Scientist: The target is a bacterial translation elongation factor-like protein, or possibly one domain of it. Where does the binder sit?

Colleague: On a patch of strands and loops, mainly through its third helix. The structures and every shift in binding here are computed, not measured.

Scientist: The target sequence is: MEIKVGTISHTYEKIGVAVVELIESLRVGDLIHISGHRSDLTQRVDSMQLEHQHVQAADRGQSVGLKVSGEVREHDIVYKIIEED

The starting binder is: MTEEEAERRSEEIVRRADRLAERYLEKIRGQRSERVFLELLEEFRRKASPLIEELARTMLERGFDPEEIRDMSLTQMNFYLHDLEEEFERSQ

In silico complex, binder last:
Amino acid sequence: MEIKVGTISHTYEKIGVAVVELIESLRVGDLIHISGHRSDLTQRVDSMQLEHQHVQAADRGQSVGLKVSGEVREHDIVYKIIEED
Amino acid sequence: MTEEEAERRSEEIVRRADRLAERYLEKIRGQRSERVFLELLEEFRRKASPLIEELARTMLERGFDPEEIRDMSLTQMNFYLHDLEEEFERSQ
Repeated sequence: MEIKVGTISHTYEKIGVAVVELIESLRVGDLIHISGHRSDLTQRVDSMQLEHQHVQAADRGQSVGLKVSGEVREHDIVYKIIEED
Repeated sequence: MTEEEAERRSEEIVRRADRLAERYLEKIRGQRSERVFLELLEEFRRKASPLIEELARTMLERGFDPEEIRDMSLTQMNFYLHDLEEEFERSQ
């Protein structure tokens, strides 16, 4: 099951970082799927930065920087992949 | 300098910074001493800062927004430092 957790608002392509505006919570270790017109990337959240400080979790309304392992673009949708019990 | 040459220069700087970080990950792997870890972390910071600054200058010359460059540079360093910290934690 996938739920939308946010949208990419900006990228730092040179260092492989995407800034995500969250509408749902996200935690280090979550499995995410980033999908867009030219993007289809699935990865774990290895680390997150909120205001240049590392955090283990972030909530709706916050903007977080994520390392991404592939090409992503502004306006791509970020989904969290949730396995049901 | 052509746009292609400027792009290639930027990619080389990033590769150098990434390889520097890889070297310090290897030095930290298996390290149990916090004192030695902190010395290695400071050493990395000293060596990485000029590379990140060089990338920033290259991007400034290419007309990128200075505020965006500053944010990217801080983000880059913080991810490197976090990676090294996590490697130390894994070694405990």

What happens with E68K? Glu68, in the binder's third helix, hydrogen-bonds to target His10 and touches Tyr12.

Colleague: It is predicted to impair binding. The model cannot place this candidate reliably, perhaps because lysine cannot accept that hydrogen bond.

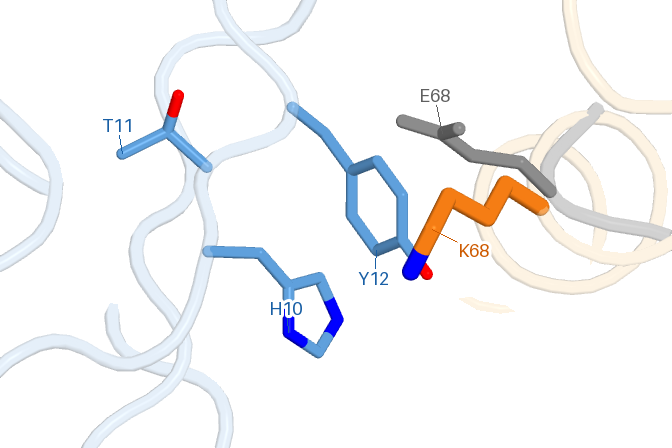
E68K beside target His10 and Tyr12, with the old side chain gray, the new one orange and target residues blue. Each close-up shows one of several predicted models, with close polar atoms joined by dashes; the text counts only contacts that most of the models share.

Scientist: And R62Q? Arg62, in the second helix, lies near the target's positively charged Lys14.

Colleague: It is far superior by the score and becomes the current lead. Gln62 only grazes Lys14, which binder Phe64 now contacts. Removing charge repulsion probably helps.

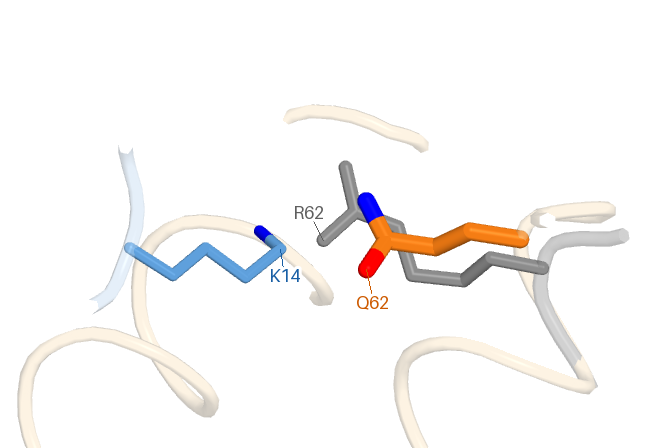
R62Q beside target Lys14.

Scientist: What about T75I? Thr75, in the third helix, touches target Val17, and its backbone hydrogen-bonds to Gln49.

Colleague: This is predicted to stabilize the complex and is carried forward. Ile75 keeps both contacts and adds target Tyr12, Ile15 and His52. Better nonpolar packing seems to outweigh the hydrogen bonds that binder Asp71 loses.

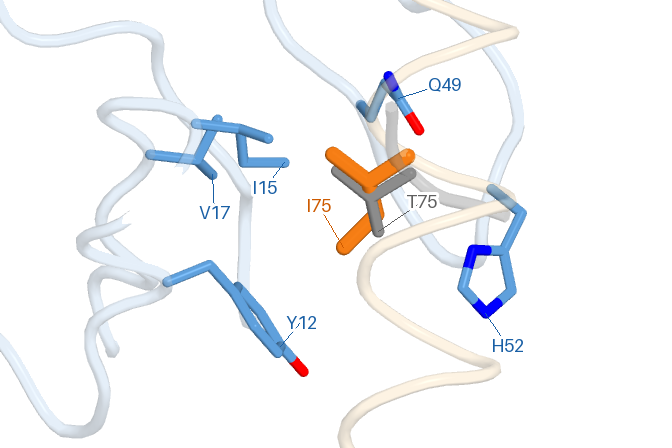
T75I among target Tyr12, Ile15, Val17 and His52.

Scientist: Take F79N. One helical turn along, Phe79 rests against target Val17, Ser47, Gln49, His54, Leu66 and Lys67.

Colleague: The candidate is much less likely to bind, by the model, and has no dependable placement. In this background, asparagine apparently cannot replace the ring's broad contact.

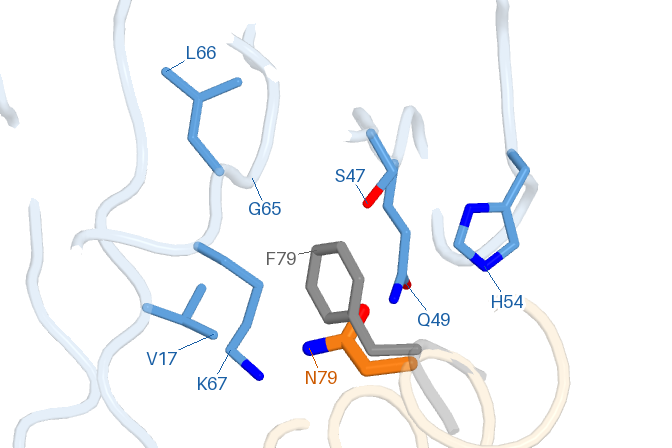
F79N overlaid on the earlier pose, near target Val17, Gln49 and Lys67.

Scientist: How does D71R fare? Asp71 lies against target Tyr12 and His52.

Colleague: It is about level by the score, so the current lead stays. Arg71 hydrogen-bonds to Tyr12 but leaves His52, suggesting that charge matters little here.

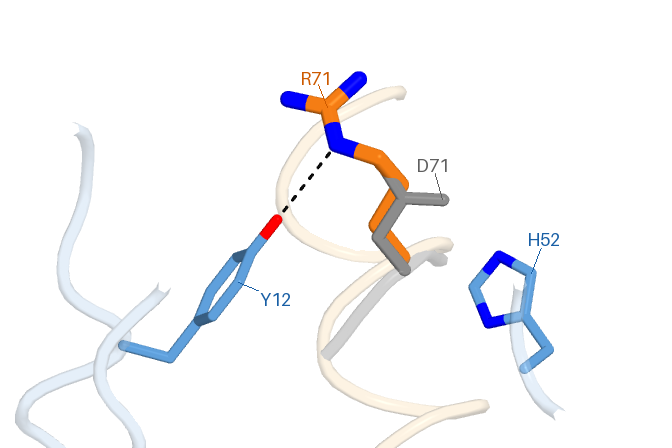
D71R with target Tyr12 and His52.

Scientist: And E68F, replacing the glutamate that bonds to target His10 and touches Tyr12?

Colleague: It is inferior by the score. Phe68 still meets Tyr12 but, like lysine, cannot accept a hydrogen bond from His10, which may explain both results.

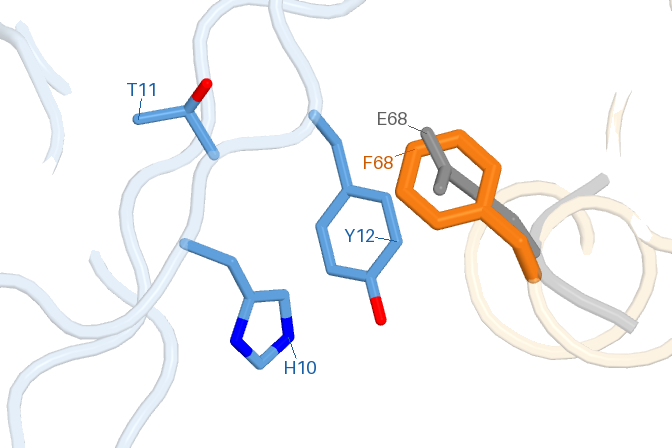
E68F near target His10 and Tyr12.

Scientist: Consider E7W, I75V and N78H together. Glu7, in the first helix, forms a salt bridge with target Lys14. Ile75 sits among Tyr12, Ile15, Val17 and His52, while Asn78 has backbone-mediated hydrogen bonds with His52 and His54.

Colleague: They are predicted to impair binding severely, and the binding geometry becomes uncertain. Losing the salt bridge or trimming the nonpolar contact could contribute, but neither is isolated.

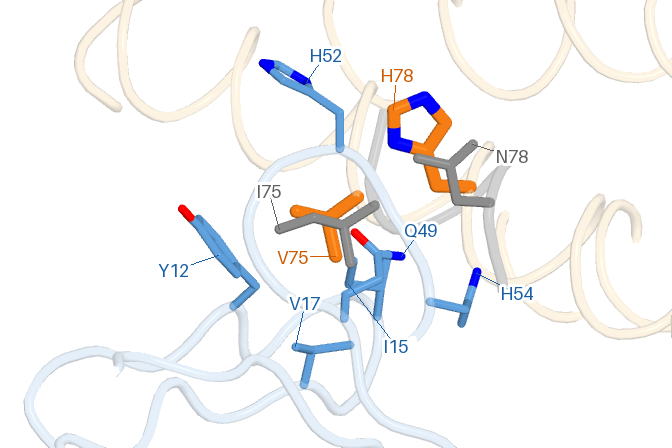
I75V and N78H near target Tyr12, Val17, His52 and His54.

Scientist: What does F79D do, replacing the ring that spans target Val17, Leu66, Lys67 and their neighbors?

Colleague: It is predicted to destabilize the complex greatly. No reliable arrangement emerges. Aspartate presumably gives up packing and is costly to bury.

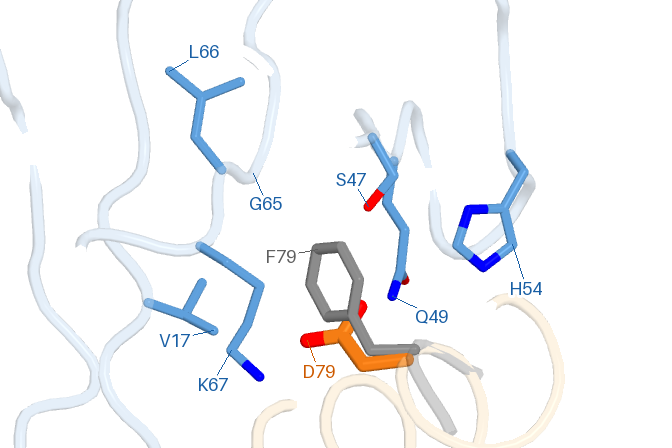
F79D overlaid on the earlier pose, near target Val17, Leu66 and Lys67.

Scientist: How about V14A, D71N and M72Y? The binder's Val14 skims target Lys14, Asp71 touches Tyr12 and His52, and Met72 touches Tyr12 and Ile15.

Colleague: By the score, that candidate is far inferior. Ala14 still skims Lys14 and Asn71 keeps only Tyr12. Tyr72 adds contact with target Lys14 and a hydrogen bond to Glu13's backbone. These contacts don't explain the drop, and no single change can be blamed.

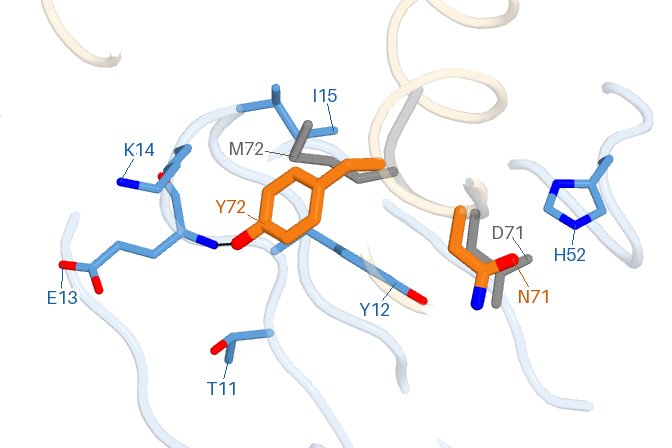
M72Y and D71N near target Tyr12, Glu13, Lys14 and Ile15.

Scientist: And N78G alone, replacing the asparagine bonded to target His52 and His54?

Colleague: Predicted binding is essentially unchanged, so it is not kept. Gly78 merely brushes target Gln49, suggesting those hydrogen bonds are dispensable.

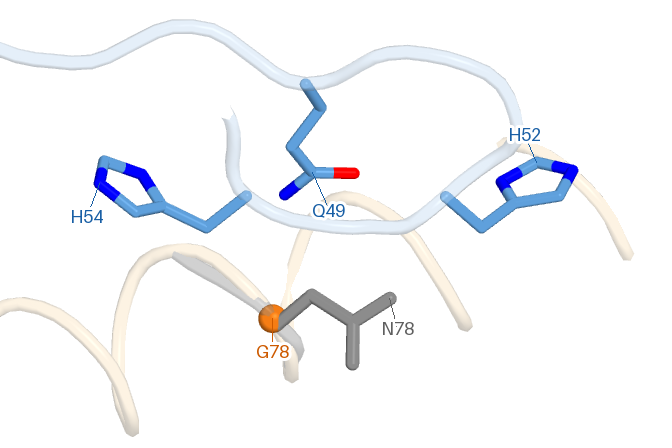
N78G near target Gln49, His52 and His54.

Scientist: What of F79W, in the hollow phenylalanine occupies between target Val17, His54 and Lys67?

Colleague: It is about as likely to bind, by the model, and the current lead stands. Trp79 retains the contacts, reaches target Gly65 and hydrogen-bonds to Ser47. A larger ring seems to fit without benefit.

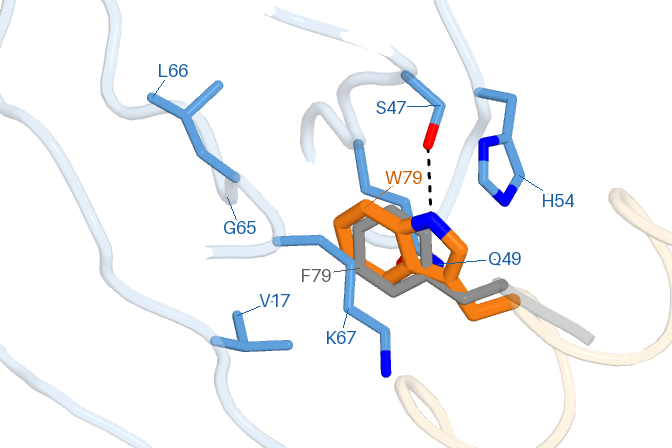
F79W among target Val17, Ser47, Gly65 and Lys67.

Scientist: Now take E7D, N78G and F79N. Glu7 pairs with target Lys14, Asn78 bonds to His52 and His54, and Phe79 covers the hollow beside Val17.

Colleague: Together they are predicted to improve binding, giving a new current lead. Asp7 keeps the salt bridge, and Gly78 lightly touches target Gln49 and His54. Asn79 hydrogen-bonds to those two and contacts target Lys67, which gains a salt bridge with binder Asp83. F79N fares badly alone, so context matters. Glycine may let the helix settle differently, though the credit belongs to the set.

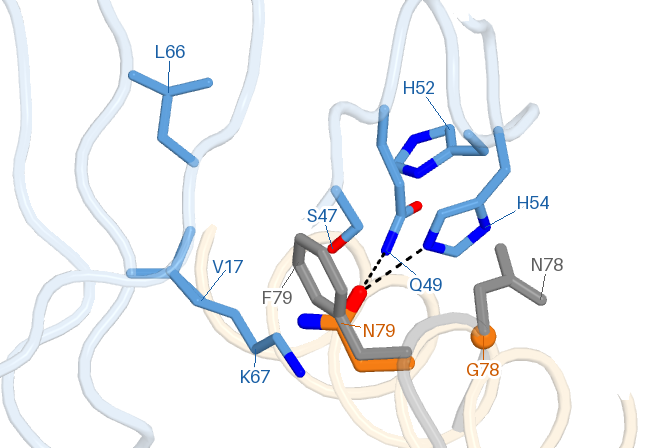
F79N and N78G near target Gln49, His54 and Lys67.

Scientist: What follows from D7S, at the aspartate paired with target Lys14?

Colleague: It is predicted to impair binding sharply. Ser7 has no persistent target contact, which points to the salt bridge's importance.

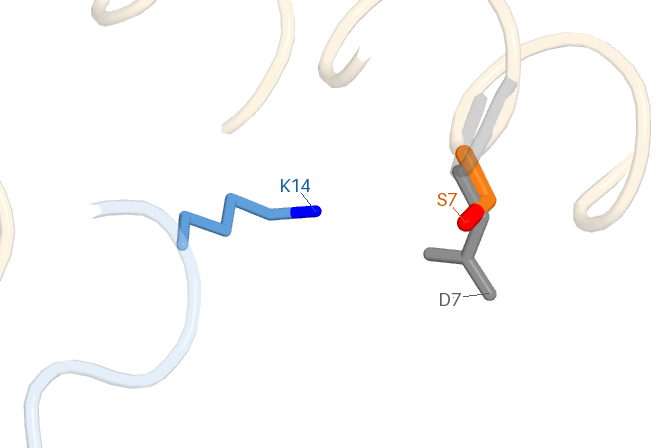
D7S with target Lys14.

Scientist: And I75F, where isoleucine meets target Tyr12, Ile15, Val17 and His52?

Colleague: By the model, it is less likely to bind. Phe75 reaches target Val19 and Gly65 but leaves Ile15, and binder Asn79 loses its bond to His54. The ring's bulk may shift the helix.

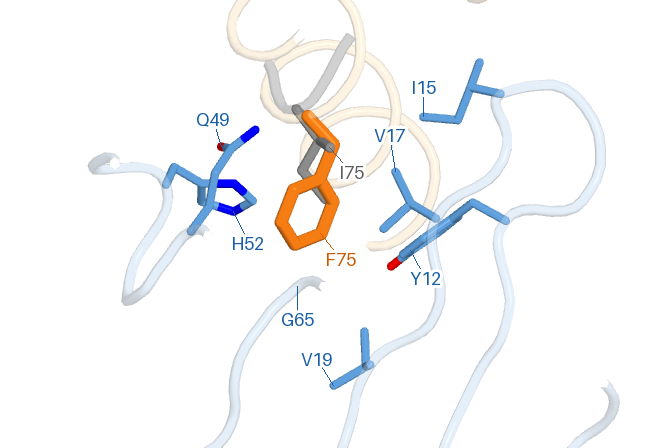
I75F among target Tyr12, Ile15, Val17 and Val19.

Scientist: How does N79M compare? Asn79 bonds to target Gln49 and His54 and touches Lys67.

Colleague: It is inferior by the score. Met79 contacts target Val17 and Lys67, but both hydrogen bonds vanish, along with binder Asp83's salt bridge. This background appears to depend on that polar network.

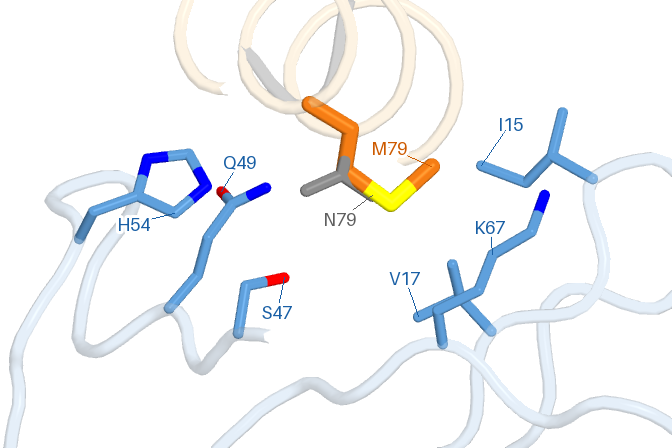
N79M near target Val17, Gln49, His54 and Lys67.

Scientist: What about D7P, again at the partner of target Lys14?

Colleague: A large destabilization of the complex is predicted, with no trustworthy placement. Proline lacks the charge, as serine does, and may also distort the first helix.

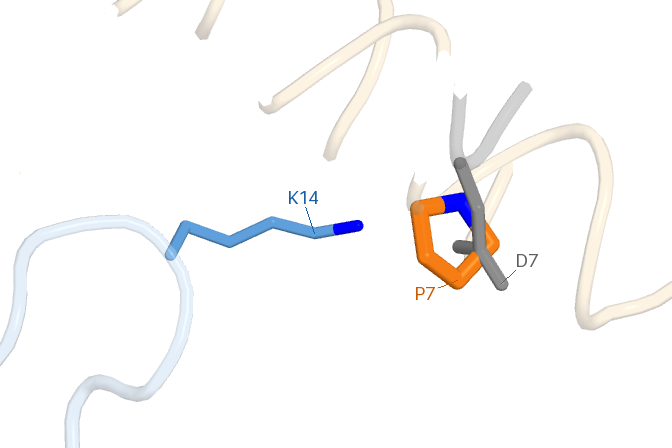
D7P overlaid on the earlier pose, beside target Lys14.

Scientist: And D83T? Asp83, in the third helix, pairs with target Lys67 but is also near the negative Asp46.

Colleague: That is predicted to impair binding. Thr83 makes no lasting target contact, so the attraction to Lys67 probably outweighs the repulsion from Asp46.

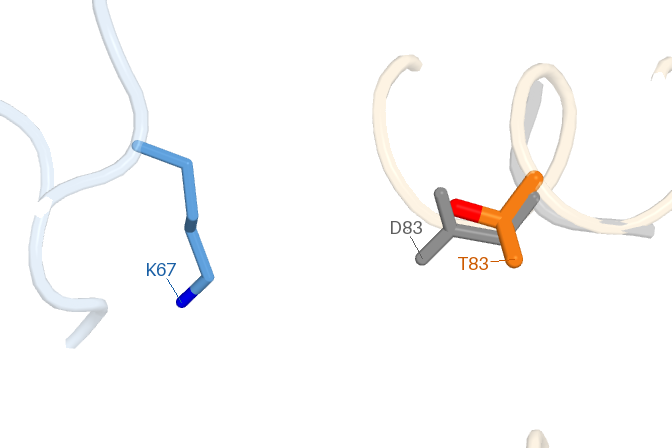
D83T with target Lys67.

Scientist: What does Q76K do? Gln76 leans on target Ile15.

Colleague: The candidate is comparable by the score and is not kept. Lys76 also touches Ile15, plausibly because either side chain offers a nonpolar stem. New hydrogen bonds elsewhere bring no net gain.

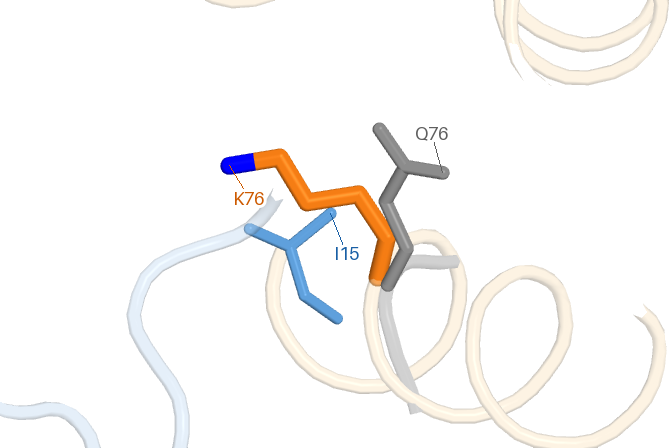
Q76K beside target Ile15.

Scientist: Which design is best overall?

Colleague: The one carrying E7D, R62Q, T75I, N78G and F79N. It is far superior to the start by the score, with a confidently modelled interface.

Its sequence is: MTEEEADRRSEEIVRRADRLAERYLEKIRGQRSERVFLELLEEFRRKASPLIEELARTMLEQGFDPEEIRDMSLIQMGNYLHDLEEEFERSQ

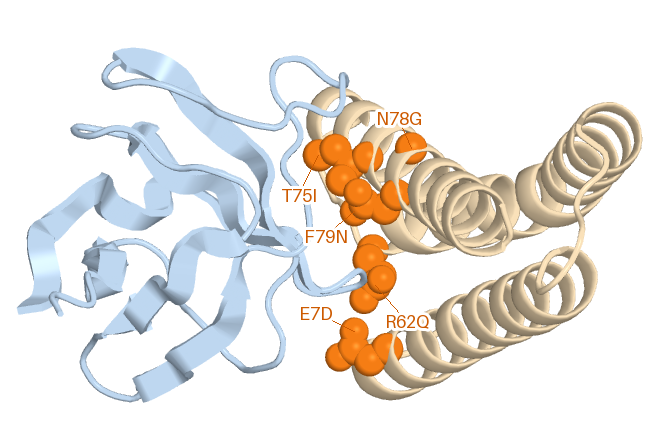
The final complex, with the target pale blue, the binder pale orange and side chains that differ from the start as orange spheres.

Scientist: So what does this target want from a binder?

Colleague: Facing target Lys14, the predictions favor an acidic side chain at binder position 7 and neutral glutamine over arginine at 62. Along the third helix, they favor glutamate at 68, near target His10 and Tyr12, and isoleucine at 75, against the nonpolar patch around Ile15 and Val17.

Position 79 depends on context. An aromatic ring suits the earlier background, while asparagine, alongside Gly78 and Asp7, bonds to target Gln49 and His54, with binder Asp83 pairing with Lys67. Positions 71, 76 and 78 tolerate some substitution. The predictions argue against giving up either salt bridge, putting a bulky ring at 75, or placing a small polar residue at 79 with no accompanying changes.